The target is the chromosomal replication initiator DnaA C-terminal domain-containing protein from Hyphomicrobiales.

Target sequence: MLPLFEASVRGVQSRFPHLSEADIVSPPHHWFDAALARQIALHLLVEHFDVPKRAVAKELERSRDMVNRALRTIDERLQYPEFQDTYSAIAESARAALNKEESE

Starting nanobody, numbered sequentially along its chain: EVQLLESGGGEVQPGGSLRLSCAASGFTFSVSSMHWYRQAPGKQREWVSTIYRSGNAIYASSVKGRFTISRDNAKNTLYLQMSSLRAEDTAVYYCAKTVLSSSGFYAYDYWGQGTLVTVKP

Folding the sequences together gives this model.
């Protein structure tokens, strides 16, 4: 799980470069950009990389309901072209990060 | 066991169009994300597009606006509609399904055998 999670975080950081890994994993209260960044990272893990929802919830010590809500939020945002562009760049960056780790 | 079979490749003039198909079996297609990749001679595999179970899709910057990914869950078939083709689009195109490693730490893609697209000079 760590390499896939790390790749997803690296991908998100390409468009949220001010957020640390810790900010994305456990967003500070009222940091709405960090909360959105976590939702994107969760969607990458579950929907883009096909990681089971229960495995993601267990890794983050969060409820499956929280994961499901994040997926719904991102699915809704993906209907908008501007968000599609952002998400596509993030996914491309996550894939690049994963390929670098695999080759090592 | 996952099976992916691409078809629809061929030779095309610059600016032309081509529709690729990928017949899928051995997994629950309707709930899986599906991807297209391509590999030009002497180059590394390049991600092209992904479609999610929701029908939402994303594209690599190099193909955005020219390629459209789609799926038909009733036929277990993935499509790539390519238009405004350029010489740099010449490659073997693969459909792919992400598979987790046995450890669960890595993901890799199961590829089909590929279909060749050649854009004539």
């Amino acid at each position: 799980m760590l390499p896939l999670f790390e790749a997803s975080v690296r991908g998100v950081q390409s468009r949220f470069p001010h957020l640390s890994e810790a900010d994305i994993v456990s967003p500070p209260h009222h940091w709405f950009d960090a909360a959105l960044a976590r939702q994107i990272a969760l969607h990458l893990l579950v929907e883009h990389f096909d990681v089971p929802k229960r495995a993601v919830a267990k890794e983050l010590e969060r409820s499956r309901d929280m994961v499901n809500r994040a997926l719904r939020t991102i699915d809704e945002r993906l209907q908008y072209p501007e968000f599609q562009d952002t998400y596509s760049a993030i996914a491309e960056s996550a894939r690049a990060a994963l390929n670098k780790e695999e080759s090592e | 066991e996952v099976q992916l079979l691409e078809s629809g490749g061929g030779e095309v003039q610059p600016g032309g169009s081509l529709r690729l198909s990928c017949a899928a079996s051995g997994f629950t297609f309707s709930v899986s994300s599906m991807h297209w990749y391509r590999q030009a001679p002497g180059k590394q595999r390049e991600w092209v597009s992904t479609i999610y179970r929701s029908g939402n899709a994303i594209y690599a910057s190099s193909v955005k606006g020219r390629f459209t990914i789609s799926r038909d869950n009733a036929k277990n078939t993935l499509y790539l509609q390519m238009s405004s083709l350029r010489a740099e689009d010449t490659a073997v195109y693969y459909c792919a399904k992400t598979v987790l490693s046995s450890s669960g730490f890595y993901a890799y893609d199961y590829w089909g055998q590929g279909t060749l697209v050649t854009v004539k000079p």

None of these binders has been made or assayed, so all structures and outcomes are predictions.

What does Ser33Val + Phe105Tyr do, when the binder's Ser33 in CDR1 hydrogen-bonds to target Asp50 and the backbone of Glu47 and His48, and its Phe105 in CDR3 rests on target Pro3? Predicted affinity increases, and this mutant becomes the baseline, the design to build on and compare against. Val33 gives up the hydrogen bonds, Tyr105 also reaches target Leu2, and binder Arg53 gains a salt bridge to target Asp50. This comparison alone cannot separate the two substitutions.

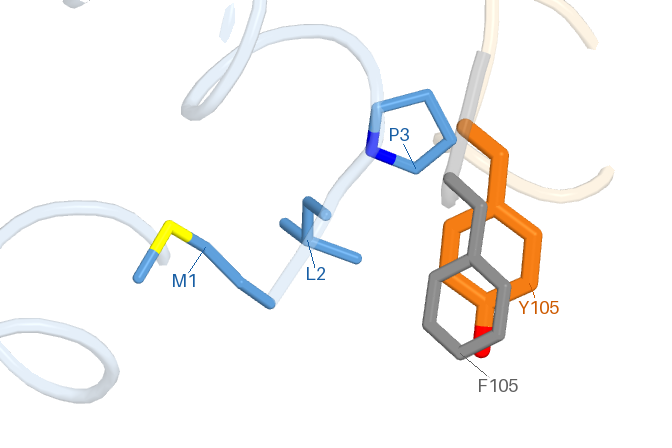
Phe105Tyr is shown with the old side chain gray, the new one orange, and target Met1, Leu2 and Pro3 blue. Dashes in these pictures mark polar contacts in a single prediction; some don't hold up in repeat predictions, and the text doesn't count them.

In CDR3, Ala107 touches target Leu4 and Asp109 forms a salt bridge with target Arg95, so how does Ala107Thr + Asp109Trp fare? It underperforms badly in silico. Thr107 only grazes the target, while Trp109 lies against Arg95 without offering it a negative charge. The missing salt bridge is a plausible cause, though the threonine may contribute.

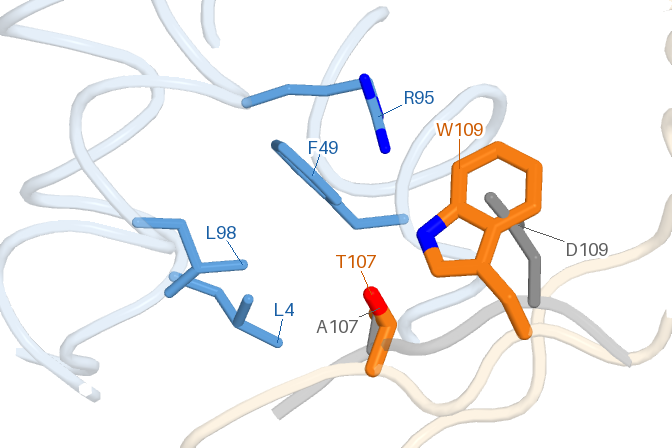
Ala107Thr + Asp109Trp is shown with target Leu4, Phe49, Arg95 and Leu98.

What follows from Asn56Ser in CDR2, where asparagine hydrogen-bonds to the backbone of target Asp75 and leans on Leu78? Predicted affinity decreases sharply. Serine loses the hydrogen bond and scarcely meets Leu78. Although also polar, it is probably too short to span the gap.

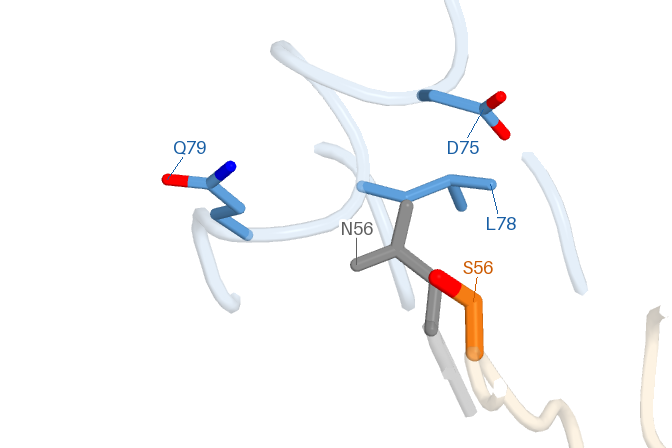
Asn56Ser appears beside target Asp75, Leu78 and Gln79.

With binder Val33 skimming target Glu47 and His48, and binder Ala107 against target Leu4, what comes of Val33Ser + Ala107Gly? The mutant is a poorer predicted binder. Ser33 hydrogen-bonds to target His48 and Asp50 again, but binder Arg53 loses its bridge to Asp50, and Gly107 hardly reaches Leu4. Either substitution could be responsible, and the added hydrogen bonds may not repay the cost of stripping water from polar groups.

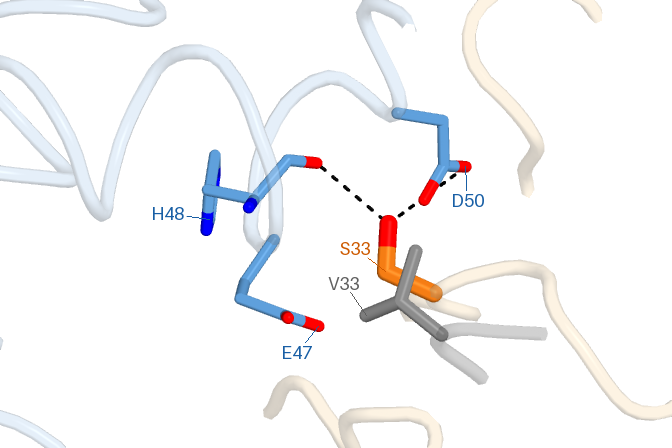
Val33Ser is drawn with target Glu47, His48 and Asp50.

How does Tyr105Phe affect the binder, given that the tyrosine lies against target Leu2 and Pro3? Predicted affinity is essentially unchanged, and the baseline keeps Tyr105. Phenylalanine touches the same residues, so the hydroxyl seems dispensable. Because this mutant differs from the start only by Ser33Val, the valine appears to account for the earlier gain.

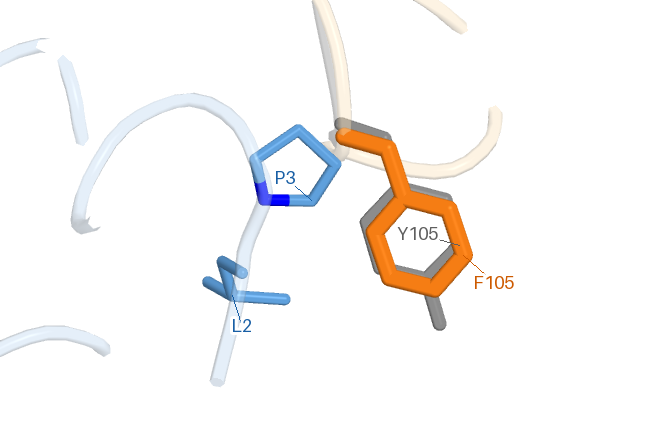
Tyr105Phe is shown next to target Leu2 and Pro3.

What happens with Tyr52Arg + Lys97Glu, when Tyr52 in CDR2 nestles against target Glu47, His48 and Tyr87 and hydrogen-bonds to His48, while Lys97 in CDR3 brushes target Asp50? The calculation strongly disfavors it. No reliable binding arrangement emerges, so new contacts cannot be described. Loss of the aromatic ring and an acid placed near Asp50 are both possible causes.

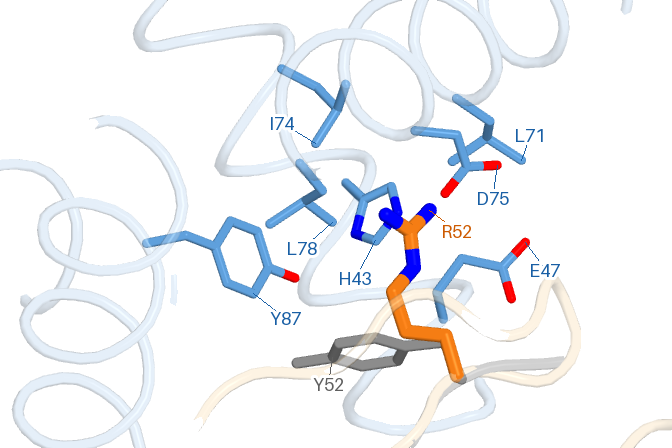
Tyr52Arg is overlaid on the baseline's pose, among target residues including His43, Glu47, Leu78 and Tyr87.

What if Tyr52Thr alone replaces that ring beside target Glu47, His48 and Tyr87? The result is a far poorer predicted binder. Thr52 touches and hydrogen-bonds to Glu47 but lets go of His48 and Tyr87. Nearby, binder Arg53 loses its salt bridge to Glu47, and binder Asn56 its bond to target Asp75, suggesting that tyrosine helps seat the whole CDR2 loop.

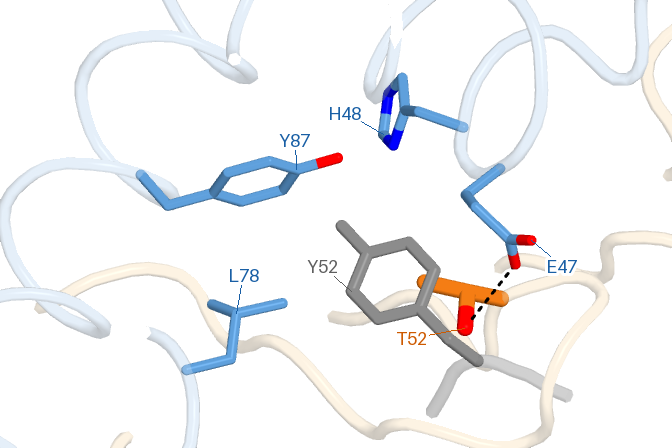
Tyr52Thr is shown with target Glu47, His48, Leu78 and Tyr87.

How does Tyr52His + Tyr105Met compare, changing both the ring bonded to target His48 and the ring on target Leu2 and Pro3? In silico, it underperforms by a wide margin. His52 keeps Glu47 and Tyr87 on the target but loses His48, and Met105 makes only glancing contact. Binder Asn56 again loses its hydrogen bond. Histidine may lack tyrosine's reach, though the methionine could share the blame.

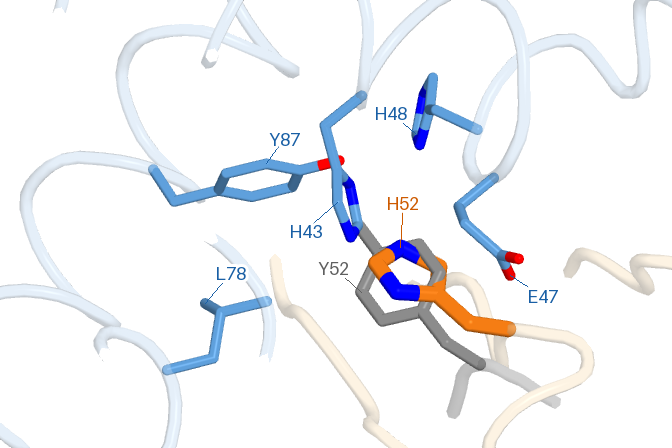
Tyr52His appears with target His43, Glu47, His48, Leu78 and Tyr87.

Where Leu100 in CDR3 rests on target Val51, what does Leu100Trp do? The mutant outperforms the baseline in silico and takes its place. Trp100 spreads across target Asp50, Val51 and Pro52. Its broad ring probably covers this loop more fully than leucine can, and the gain comes even though binder Arg53 loses its bridge to Asp50.

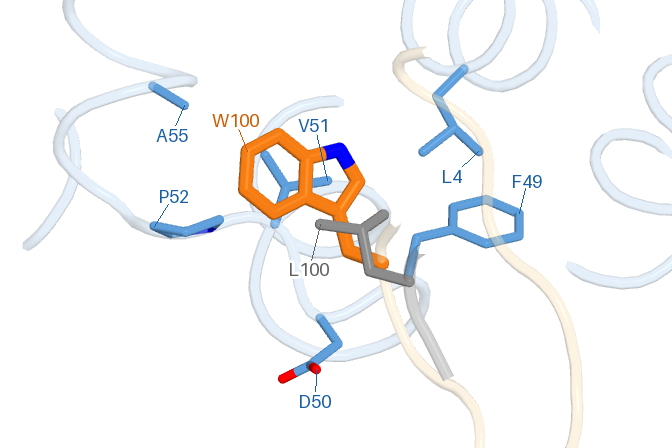
Leu100Trp is drawn among target residues including Asp50, Val51, Pro52 and Ala55.

What is the effect of Val99Thr + Asp109Trp in CDR3, where Val99 just reaches target Asp50 and Asp109 pairs with target Arg95? Predicted affinity decreases steeply. Thr99 remains marginal, and Trp109 again trades the salt bridge for simple contact. Both mutants carrying Asp109Trp fare badly, which points to the charge pair, although neither tests it alone.

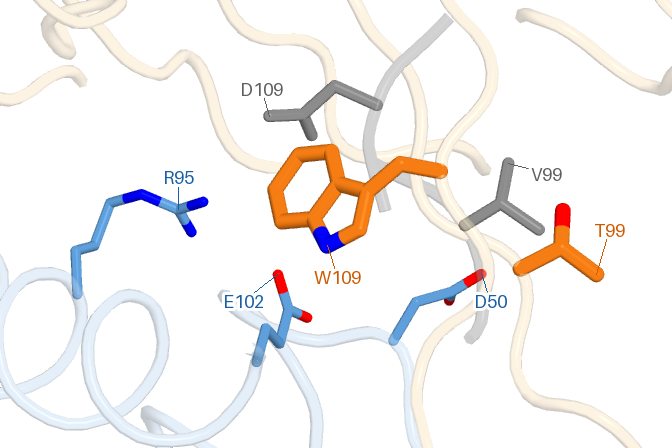
Val99Thr + Asp109Trp is shown with target Asp50, Arg95 and Glu102.

How does Tyr52His + Tyr106Leu turn out, with Tyr52 set against target Glu47, His48 and Tyr87, and Tyr106 in CDR3 only grazing target Leu4 and Glu102? It is heavily disfavored by the calculation. Leu106 settles on target Leu4 and Leu98, but His52 again misses His48, and binder Asn56 loses its bond to target Asp75. The repeated pattern suggests that closer contact in CDR3 does not offset a disturbed CDR2 here.

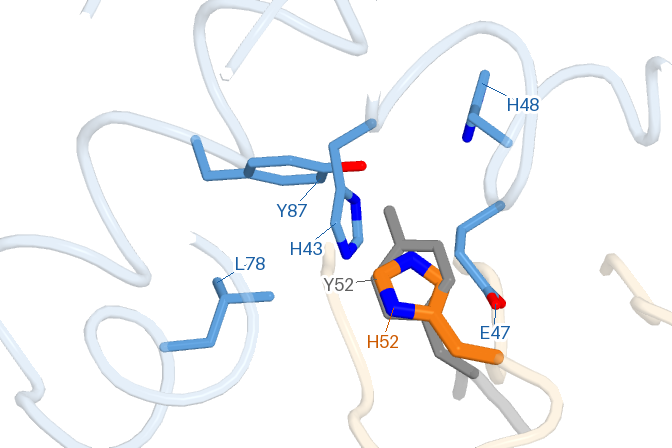
Tyr52His is pictured beside target His43, Glu47, His48, Leu78 and Tyr87.

Ser102 in CDR3 has no consistent contact with the target, so what does Ser102Glu change? The mutant performs about the same in silico, and the baseline retains serine. Glutamate finds no lasting partner either, presumably because this position faces solvent.

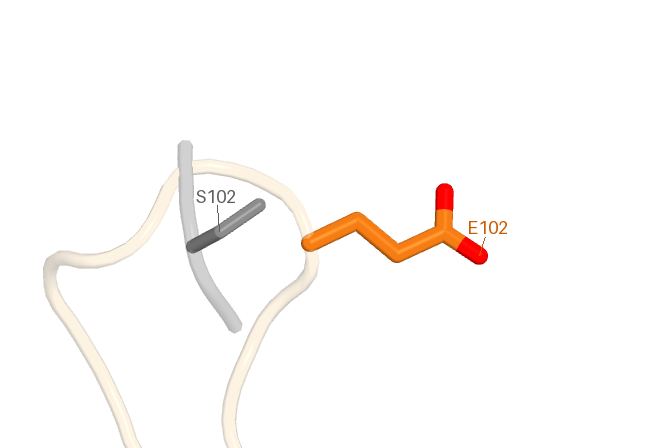
Ser102Glu is shown with no target residue near enough to draw.

What results from His35Lys in CDR1, where histidine hydrogen-bonds to target Arg95? This is a much poorer predicted binder. Lys35 bonds to the backbone of target His48 instead, but places its positive charge close to Arg95. Repulsion, together with loss of the original bond, is the likely cost.

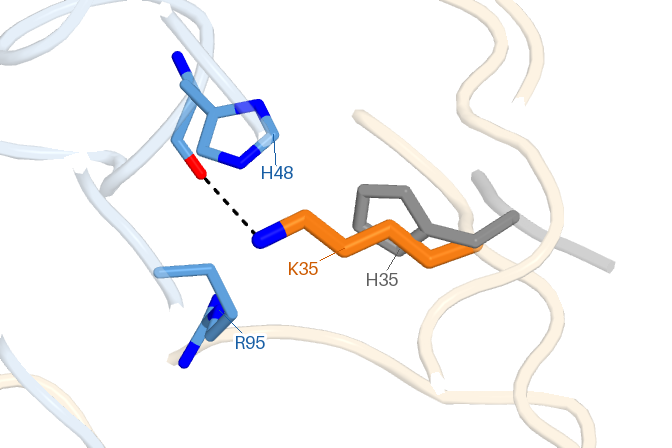
His35Lys appears with target His48 and Arg95.

How does the binder respond to Arg53Gln + Trp100Glu, when Arg53 in CDR2 forms a salt bridge with target Glu47 and Trp100 covers target Asp50, Val51 and Pro52? Predicted affinity decreases greatly. The modelled complex is too uncertain for its contacts to explain why. Chemically, the pair removes a positive charge and a large nonpolar surface while adding an acid near an already acidic patch, any of which could hurt.

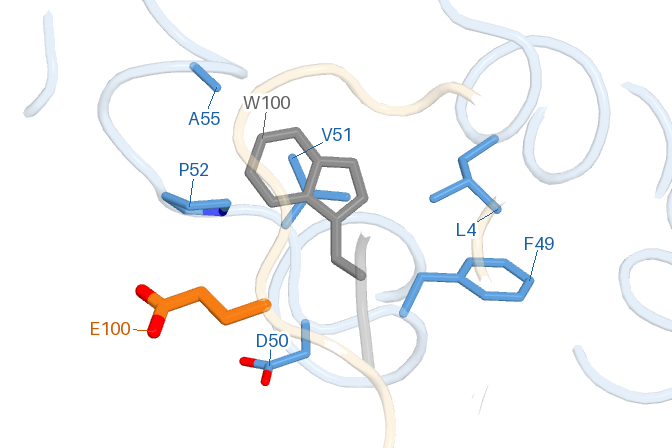
Trp100Glu is drawn with target residues including Asp50, Val51 and Pro52.

What does Arg53His do by itself, replacing the arginine that lies along target Glu47 and pairs with its charge? The mutant underperforms in silico. His53 hydrogen-bonds to Glu47, but this shorter, mostly neutral side chain is probably an incomplete replacement for the salt bridge.

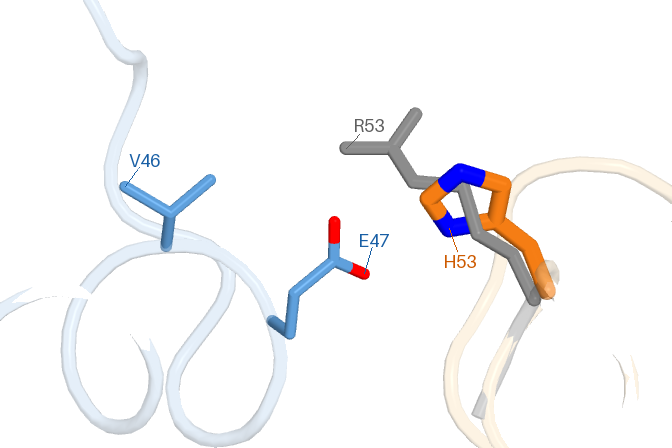
Arg53His is shown beside target Val46 and Glu47.

What comes of Tyr105Trp + Ala107Lys, with Tyr105 resting on target Leu2 and Pro3, and Ala107 on target Leu4 and Phe49? The calculation favors this mutant, which becomes the baseline. Trp105 contacts target Leu2, Phe5, Leu45, Val51, Ala55, Val56 and Glu59, and its backbone hydrogen-bonds to that of Leu4. Lys107 stretches along target Leu4, Phe49 and Leu98, though its charge sits near Arg95, which loses hydrogen bonds to binder His35 and Thr98. Burying tryptophan in a largely hydrophobic pocket plausibly outweighs these costs, but neither substitution is tested alone.

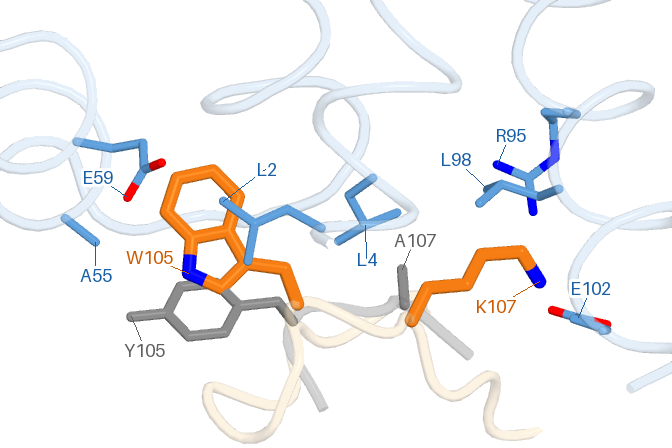
Tyr105Trp + Ala107Lys appears with target residues including Leu2, Leu4, Ala55, Glu59, Arg95 and Leu98.

The best design overall carries Ser33Val + Leu100Trp + Phe105Trp + Ala107Lys and is a far better predicted binder than the start, with a confidently modelled interface.

Its sequence is: EVQLLESGGGEVQPGGSLRLSCAASGFTFSVSVMHWYRQAPGKQREWVSTIYRSGNAIYASSVKGRFTISRDNAKNTLYLQMSSLRAEDTAVYYCAKTVWSSSGWYKYDYWGQGTLVTVKP

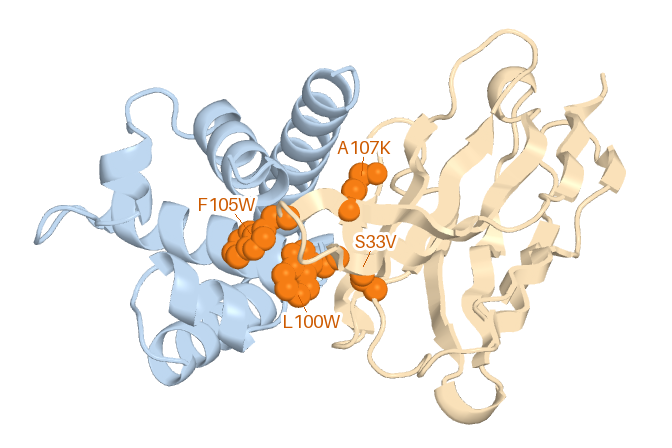
The final complex is shown with the target pale blue, the binder pale orange, and side chains that differ from the start as orange spheres.

Against this target, the predictions favor a binder that preserves its CDR2 contacts: Tyr52 against target Glu47, His48 and Tyr87, a positive Arg53 for Glu47, and Asn56 reaching the backbone of target Asp75. They also favor keeping the acidic Asp109 opposite target Arg95, and prefer valine to serine at binder position 33 despite the lost hydrogen bonds.

In CDR3, the favored designs bring large aromatic side chains to nonpolar surfaces, with Trp100 over target Val51 and Pro52, and Trp105 among target Phe5, Leu45 and Val56. Binder Lys107 is accommodated alongside Trp105, perhaps because its long carbon chain finds hydrophobic neighbors, while position 102 accepts glutamate with little predicted effect.

The calculations argue against shortening the side chains at binder positions 52, 53 and 56, and against lysine at position 35 beside target Arg95. Less certainly, since the evidence comes from paired substitutions, they also discourage tryptophan at 109 and acids at 97 or 100, near target Asp50.